Designing a minibinder against the RecR Toprim domain

This site on the Toprim domain of recombination protein RecR from Chlamydia abortus mixes hydrophobic side chains, charges of both signs and an exposed strand. A binder has to cover the greasy surface without stranding the polar groups beside it. All structures and outcomes here are computed, so read every binding effect as a prediction.

Target sequence: SILCIVATPKDIFSLERSQIFQGHYYVLGALLSPITGRHIDAERMHLLKQRIEFLKPKEIILALDATLEGDATALFLKQELSHSSASVSRLALGLP

Starting binder: MLRLTLSQVKRKEKKIILAPGGDGTFAVMRPLSKDIVRSKIFQLDKNGNVELLEMFDVKLIPQ

Predicted starting complex, target first:
């Protein structure tokens, strides 16, 4: 099974139309911003990890825009989820 | 398979998606063929979890 992590519900529309995968979604709501200093808080990370333990996906896809915030968030999540038995990969949204 | 116009499909989904943030429900439509559409109804909760509530295929007919 696959868990696809996205920034907003709008990204689910794009992914569903592209037929890239069949699986579950998780919405972060907010991304890391190196410019404003926004972080993903510990409670949000806990909730994401709880969902991962519940679903037990074989693959986690970080479906985040190829922007400064998307890249920063993808790097952070790849590190935070590196201990998981699921493979973690990146799908950069919004590329031409 | 249900046979609905595009307007009827959107009305079925509209009842579900009128309150984003209230119940977090939304619909996504994907064409499967020339006149068959798959609609999925999702619900986003406050924790970021997304659940698939319903999926149905319809044959679109003229209005």
């Amino acid at each position: 099974s696959i868990l696809c992590i996205v920034a907003t519900p709008k990204d689910i529309f794009s992914l569903e139309r592209s037929q890239i995968f069949q699986g579950h979604y998780y919405v972060l709501g907010a991304l890391l911003s190196p410019i404003t200093g926004r972080h993903i808080d510990a409670e949000r990370m806990h909730l994401l990890k709880q969902r991962i333990e519940f679903l037990k996906p074989k693959e986690i896809i970080l479906a985040l825009d190829a922007t400064l915030e998307g890249d920063a968030t993808a790097l952070f999540l790849k590190q935070e989820l590196s201990h998981s038995s699921a493979s973690v990969s990146r799908l950069a949204l919004g590329l031409p | 398979m249900l046979r609905l116009t595009l307007s009827q499909v959107k009305r079925k989904e509209k009842k579900i998606i009128l309150a984003p943030g209230g119940d977090g429900t939304f619909a996504v439509m994907r064409p499967l063929s020339k006149d068959i559409v798959r609609s999925k109804i999702f619900q986003l909760d406050k924790n970021g979890n997304v659940e698939l509530l319903e999926m149905f295929d319809v044959k679109l007919i003229p209005q």

Initially, binder Phe26, Val28, Phe42, Leu44 and Val50 cover a patch formed by target Pro9, Ile12, Phe13, Tyr25 and Val27. Binder Lys40 and Glu51 form salt bridges with target Glu16 and Arg51, respectively.

The first candidate changes binder leucine 6 to lysine, methionine 29 to proline and glutamine 43 to arginine, and is predicted to improve binding. Position 29 only grazes target Arg17 either way, the other two make no lasting contact, and binder Arg30 loses its hydrogen bond to target Gln19. The contacts don't explain the gain, but this becomes the running best.

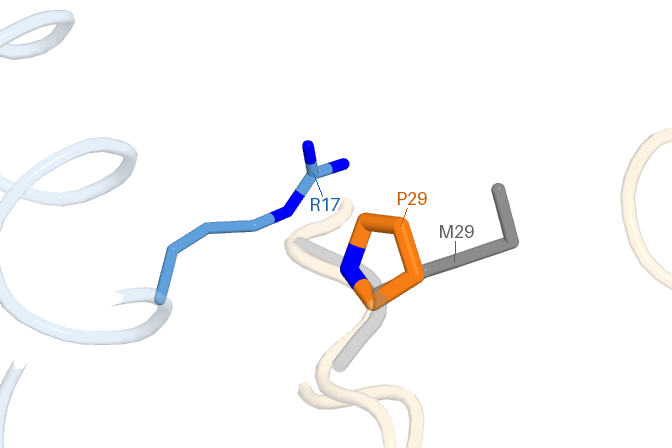
Methionine 29 to proline beside target Arg17, with the old side chain gray, the new one orange and target residues blue. In every panel, a dashed line is a polar contact in that particular model; the discussion ignores those that don't recur across predictions.

When glycine 24 to proline, threonine 25 to leucine and lysine 46 to glutamate are applied, binding should weaken sharply. Positions 24 and 25 stay off the target, and 46 still skims target Arg44. Proline may distort the loop leading into the first strand, though nothing isolates it.

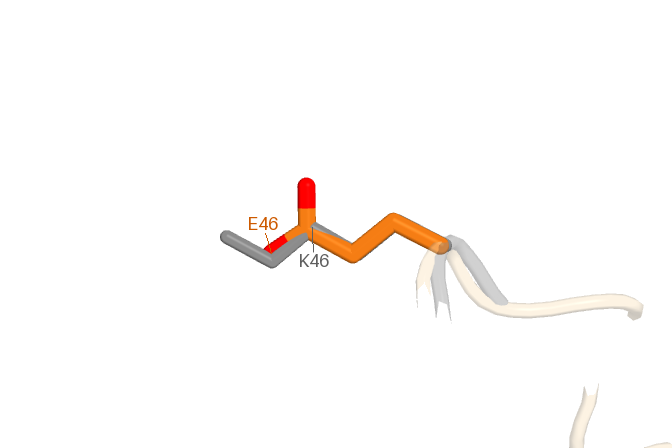
Lysine 46 to glutamate on the binder.

With phenylalanine 26 to valine, arginine 30 to phenylalanine and valine 50 to glutamate, predicted binding is far weaker than for the running best. No reliable complex emerges. Binder Phe26 had covered target Pro9, Ile12 and Phe13, and binder Val50 had met target Ile12 and Tyr25, so shrinking one and charging the other plausibly spoils the hydrophobic patch.

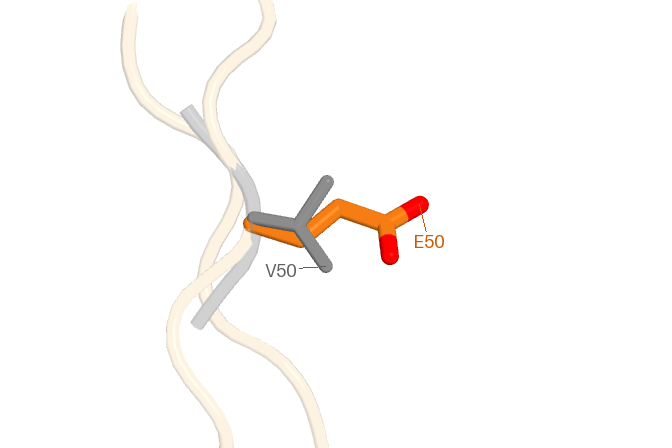
Valine 50 to glutamate, with the old binder overlaid on the new pose.

Changing leucine 4 to methionine, glutamate 13 to methionine and serine 39 to valine gives a binder predicted to match the running best. None of these positions holds the target before or after, and the substitutions are dropped.

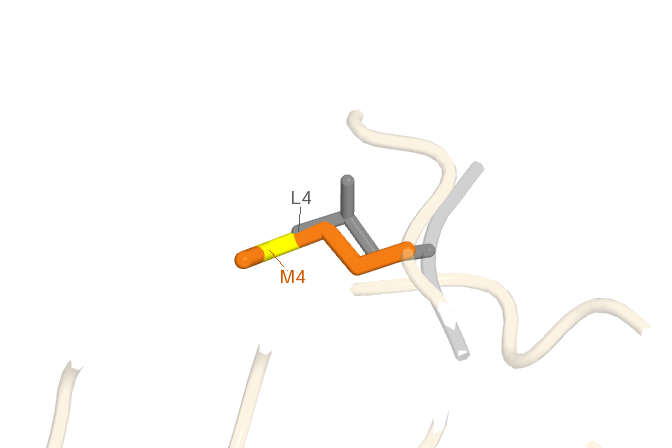
Leucine 4 to methionine on the binder.

The candidate with phenylalanine 26 to tryptophan, arginine 30 to methionine and asparagine 47 to tryptophan is modelled as a compromised binder. Binder Trp47 keeps the backbone hydrogen bonds to target Tyr26 and Arg44, and binder Met30 rests against target Gln19. Binder Trp26, however, loses target Phe13, which may contribute to the decline.

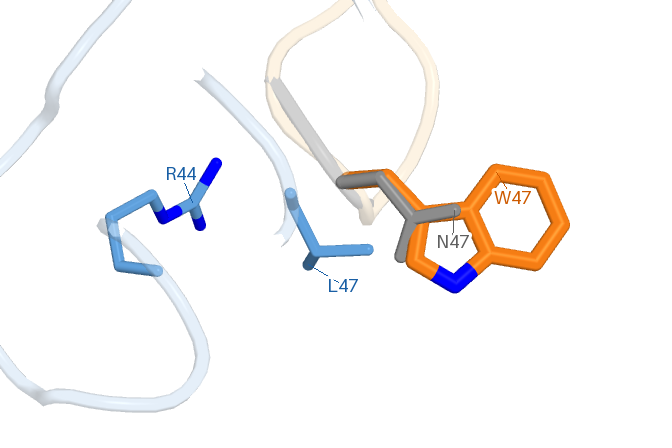
Asparagine 47 to tryptophan beside target Arg44 and Leu47.

Serine 39 to threonine alone is predicted to weaken binding. Neither side chain engages the target, and the binder even gains contacts elsewhere, so the interface offers no clear explanation.

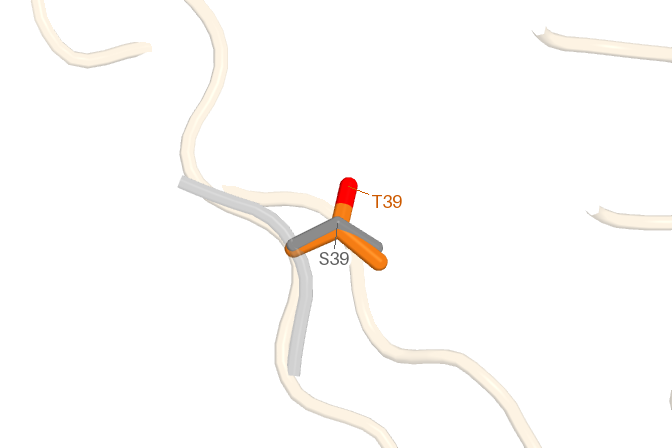
Serine 39 to threonine on the binder.

When asparagine 49 to aspartate is applied, binding should stay about the same. The new carboxylate adds a salt bridge to target Arg51, which asparagine already leaned against, while binder Phe26 loses target Ile12. An exposed ion pair may barely repay the cost of shedding water. The substitution is not kept.

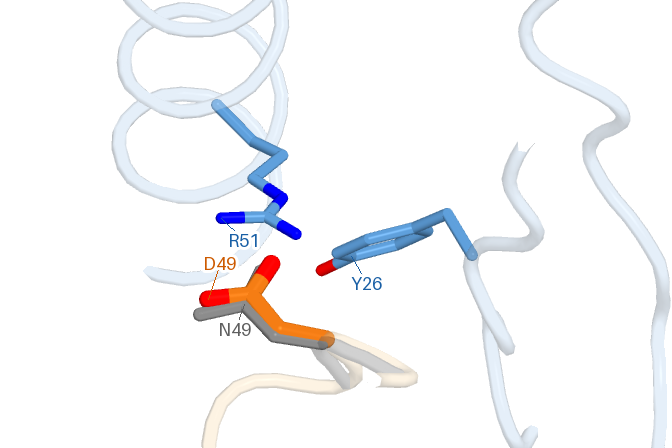
Asparagine 49 to aspartate beside target Tyr26 and Arg51.

With glutamate 13 to isoleucine, proline 20 to histidine and asparagine 47 to aspartate, computed binding seems slightly stronger, and all three carry forward. Binder positions 13 and 20 make no stable contact. Binder Asp47 retains the backbone bonds and the packing against target Leu47. Its charge might suit nearby target Arg44, but no salt bridge appears and the credit cannot be assigned.

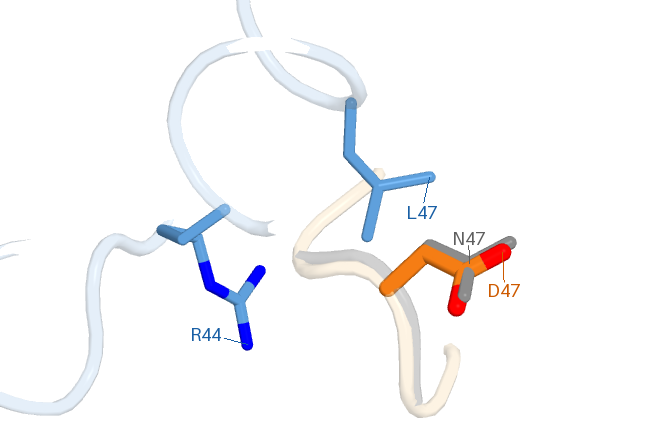
Asparagine 47 to aspartate beside target Arg44 and Leu47.

Relative to the running best, alanine 27 to serine, lysine 40 to asparagine and aspartate 47 to leucine make a much poorer predicted binder. Its placement becomes uncertain. Asparagine cannot reproduce binder Lys40's salt bridge with target Glu16, a likely cost, although the other substitutions may share the blame.

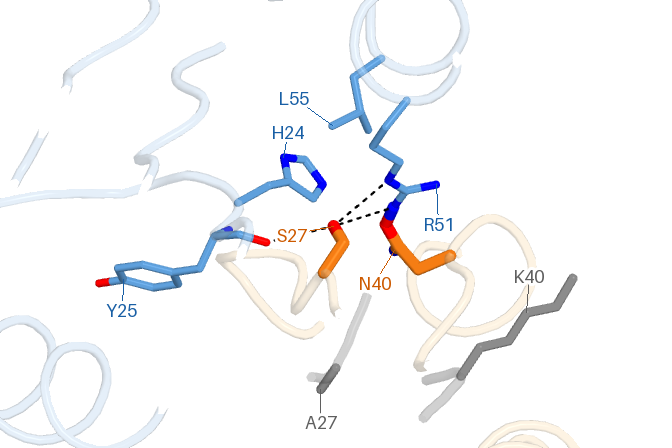
Lysine 40 to asparagine and alanine 27 to serine, with the old binder overlaid on the new pose near target His24, Tyr25, Arg51 and Leu55.

Lysine 46 to glutamate, now alone, is modelled as equivalent to the running best and is not kept. Either residue only brushes target Arg44. This suggests that the earlier loss involving this substitution owed more to binder positions 24 or 25.

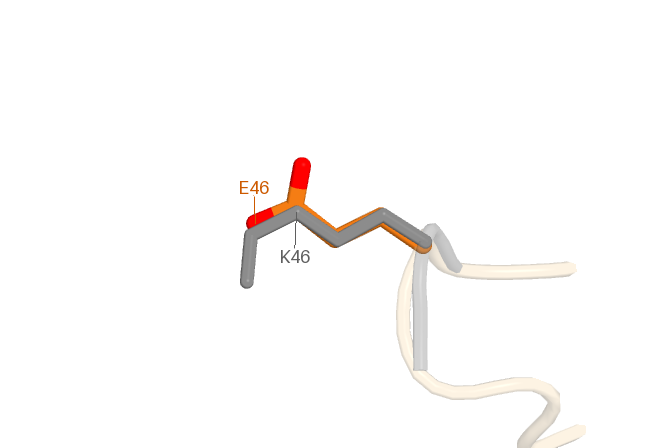
Lysine 46 to glutamate on the binder.

Changing arginine 30 to glutamate, proline 31 to lysine and asparagine 49 to phenylalanine is predicted to weaken binding greatly. Previously, binder Arg30 and the Pro31 backbone met target Gln19, and binder Asn49 lay against target Arg51. A new acid near target Glu16 could be repelled, but the resulting complex is too uncertain to tell.

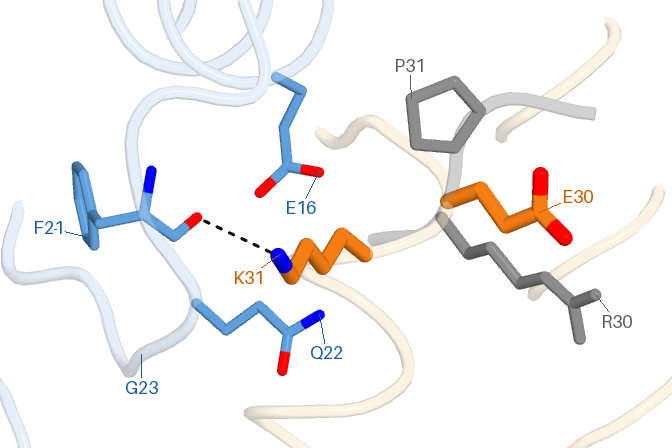
Proline 31 to lysine and arginine 30 to glutamate, with the old binder overlaid on the new pose near target Glu16, Phe21, Gln22 and Gly23.

When arginine 30 to histidine, lysine 40 to glutamate and phenylalanine 42 to isoleucine are applied, binding should fall steeply. The binder finds no dependable position. Charge reversal opposite target Glu16 is one plausible cause, and losing the ring that covered target Ile12 and Tyr25 is another.

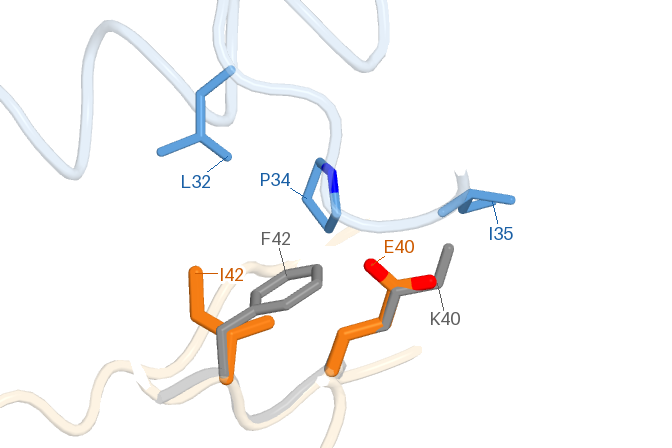
Phenylalanine 42 to isoleucine and lysine 40 to glutamate, with the old binder overlaid on the new pose near target Leu32, Pro34 and Ile35.

For lysine 40 to aspartate, aspartate 47 to tyrosine and valine 50 to tryptophan, expected binding is far below the running best, with no trustworthy arrangement. An acid again replaces the partner of target Glu16, and tryptophan may be too bulky where valine fitted against target Ile12 and Tyr25.

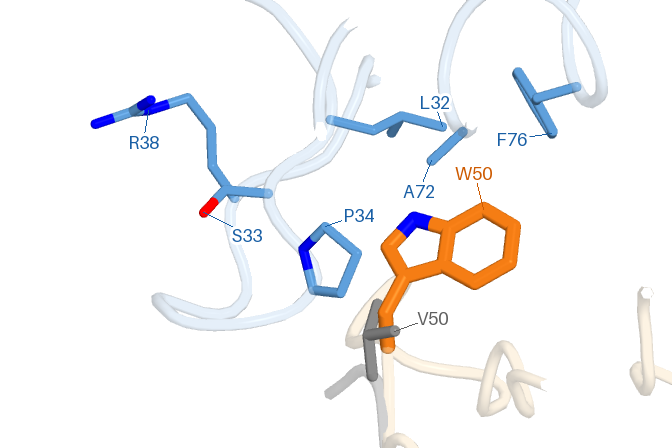
Valine 50 to tryptophan, with the old binder overlaid on the new pose near target Leu32, Pro34, Arg38 and Phe76.

Leucine 18 to lysine makes a slightly better predicted binder and joins the running best. Neither residue at this helix position holds the target. Lysine may suit a solvent-facing surface better, but direct contacts don't account for the gain.

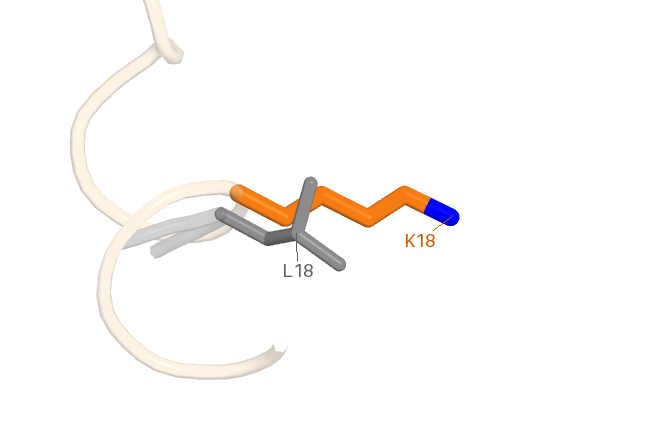
Leucine 18 to lysine on the binder.

The candidate with proline 31 to glycine, phenylalanine 42 to lysine and aspartate 47 to tryptophan is modelled as severely compromised and cannot be placed reliably. Lysine would bring a charge to where binder Phe42 covered target Ile12 and Tyr25, while glycine could loosen the first strand. Neither effect is separated from the change at 47.

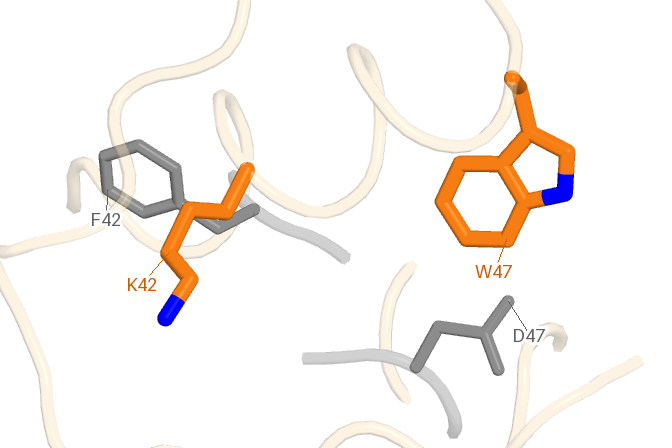
Aspartate 47 to tryptophan and phenylalanine 42 to lysine, with the old binder overlaid on the new pose.

Changing alanine 27 to leucine, lysine 46 to glutamate and glycine 48 to methionine greatly weakens predicted binding. Binder position 27 still grazes target Phe13, and 46 drifts from target Arg44. Binder Met48 keeps glycine's backbone hydrogen bond with target Val27 and adds packing against target Tyr26, Val27 and Arg44. Extra contact need not help: a side chain here may strain the strand pairing, though binder Leu27 could also be responsible.

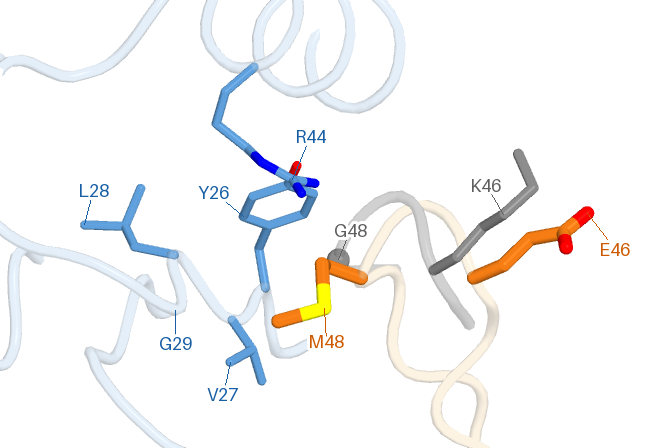
Glycine 48 to methionine and lysine 46 to glutamate near target Tyr26, Val27, Leu28, Gly29 and Arg44.

When lysine 18 to glutamate, proline 29 to isoleucine and aspartate 47 to asparagine are applied, binding should weaken slightly. Binder Ile29 gains a backbone hydrogen bond to target Arg17, position 47 keeps its contacts, and 18 still has none. All three overwrite substitutions from earlier improvements, but the contacts leave the dip unexplained.

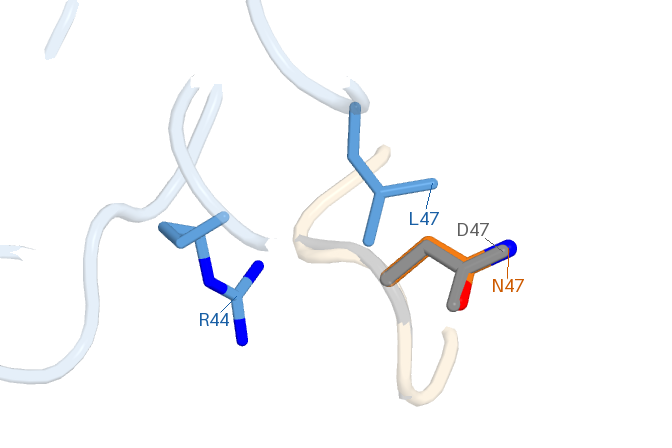
Aspartate 47 to asparagine beside target Arg44 and Leu47.

With histidine 20 to tyrosine, aspartate 47 to asparagine and glutamine 63 to aspartate, computed binding seems level with the running best, which stands. Binder positions 20 and 63 stay off the target. Binder Asn47 preserves the backbone bonds to target Tyr26 and Arg44, suggesting that a charge here is not essential.

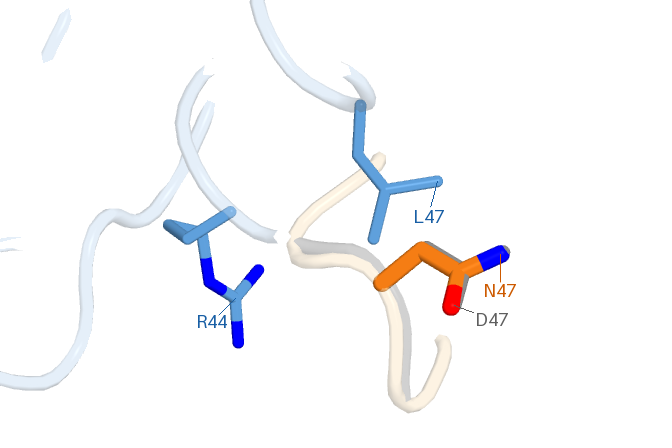
Aspartate 47 to asparagine, with target Arg44 and Leu47 drawn.

The overall best carries leucine 6 to lysine, glutamate 13 to isoleucine, leucine 18 to lysine, proline 20 to histidine, methionine 29 to proline, glutamine 43 to arginine and asparagine 47 to aspartate. It is predicted to bind far better than the start, with a confidently modelled interface, although only position 47 among these makes steady target contact.

Final binder: MLRLTKSQVKRKIKKIIKAHGGDGTFAVPRPLSKDIVRSKIFRLDKDGNVELLEMFDVKLIPQ

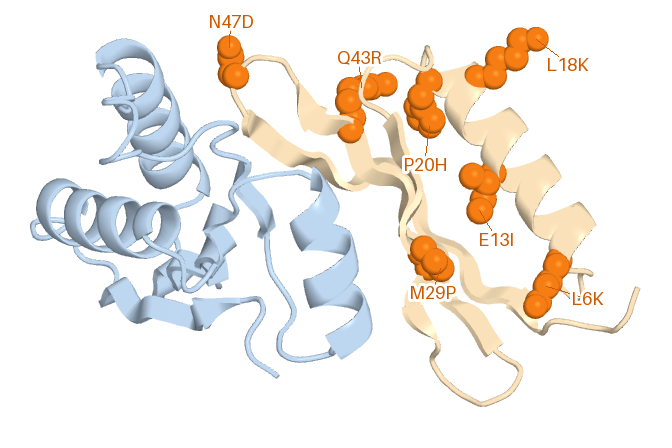
The final complex, with the target pale blue, the binder pale orange and side chains that differ from the start as orange spheres.

For this target, the predictions favor a hydrophobic sheet face: binder Phe26 and Val28 against target Phe13, binder Phe42 and a compact Val50 against target Ile12 and Tyr25, and binder Leu44 against target Pro9 and Val27. Around it, they favor binder Lys40 opposite target Glu16, binder Gly48 pairing with the backbone of target Val27, and aspartate or asparagine at binder 47 and 49, beside target Arg44 and Arg51 respectively. Binder Arg30 is best left near target Gln19.

They disfavor removing the positive charge at binder 40, charging or resizing the hydrophobic residues at 26, 42 and 50, and replacing the glycines at 24 and 48. Each of those warnings is inferred from candidates carrying several substitutions at once.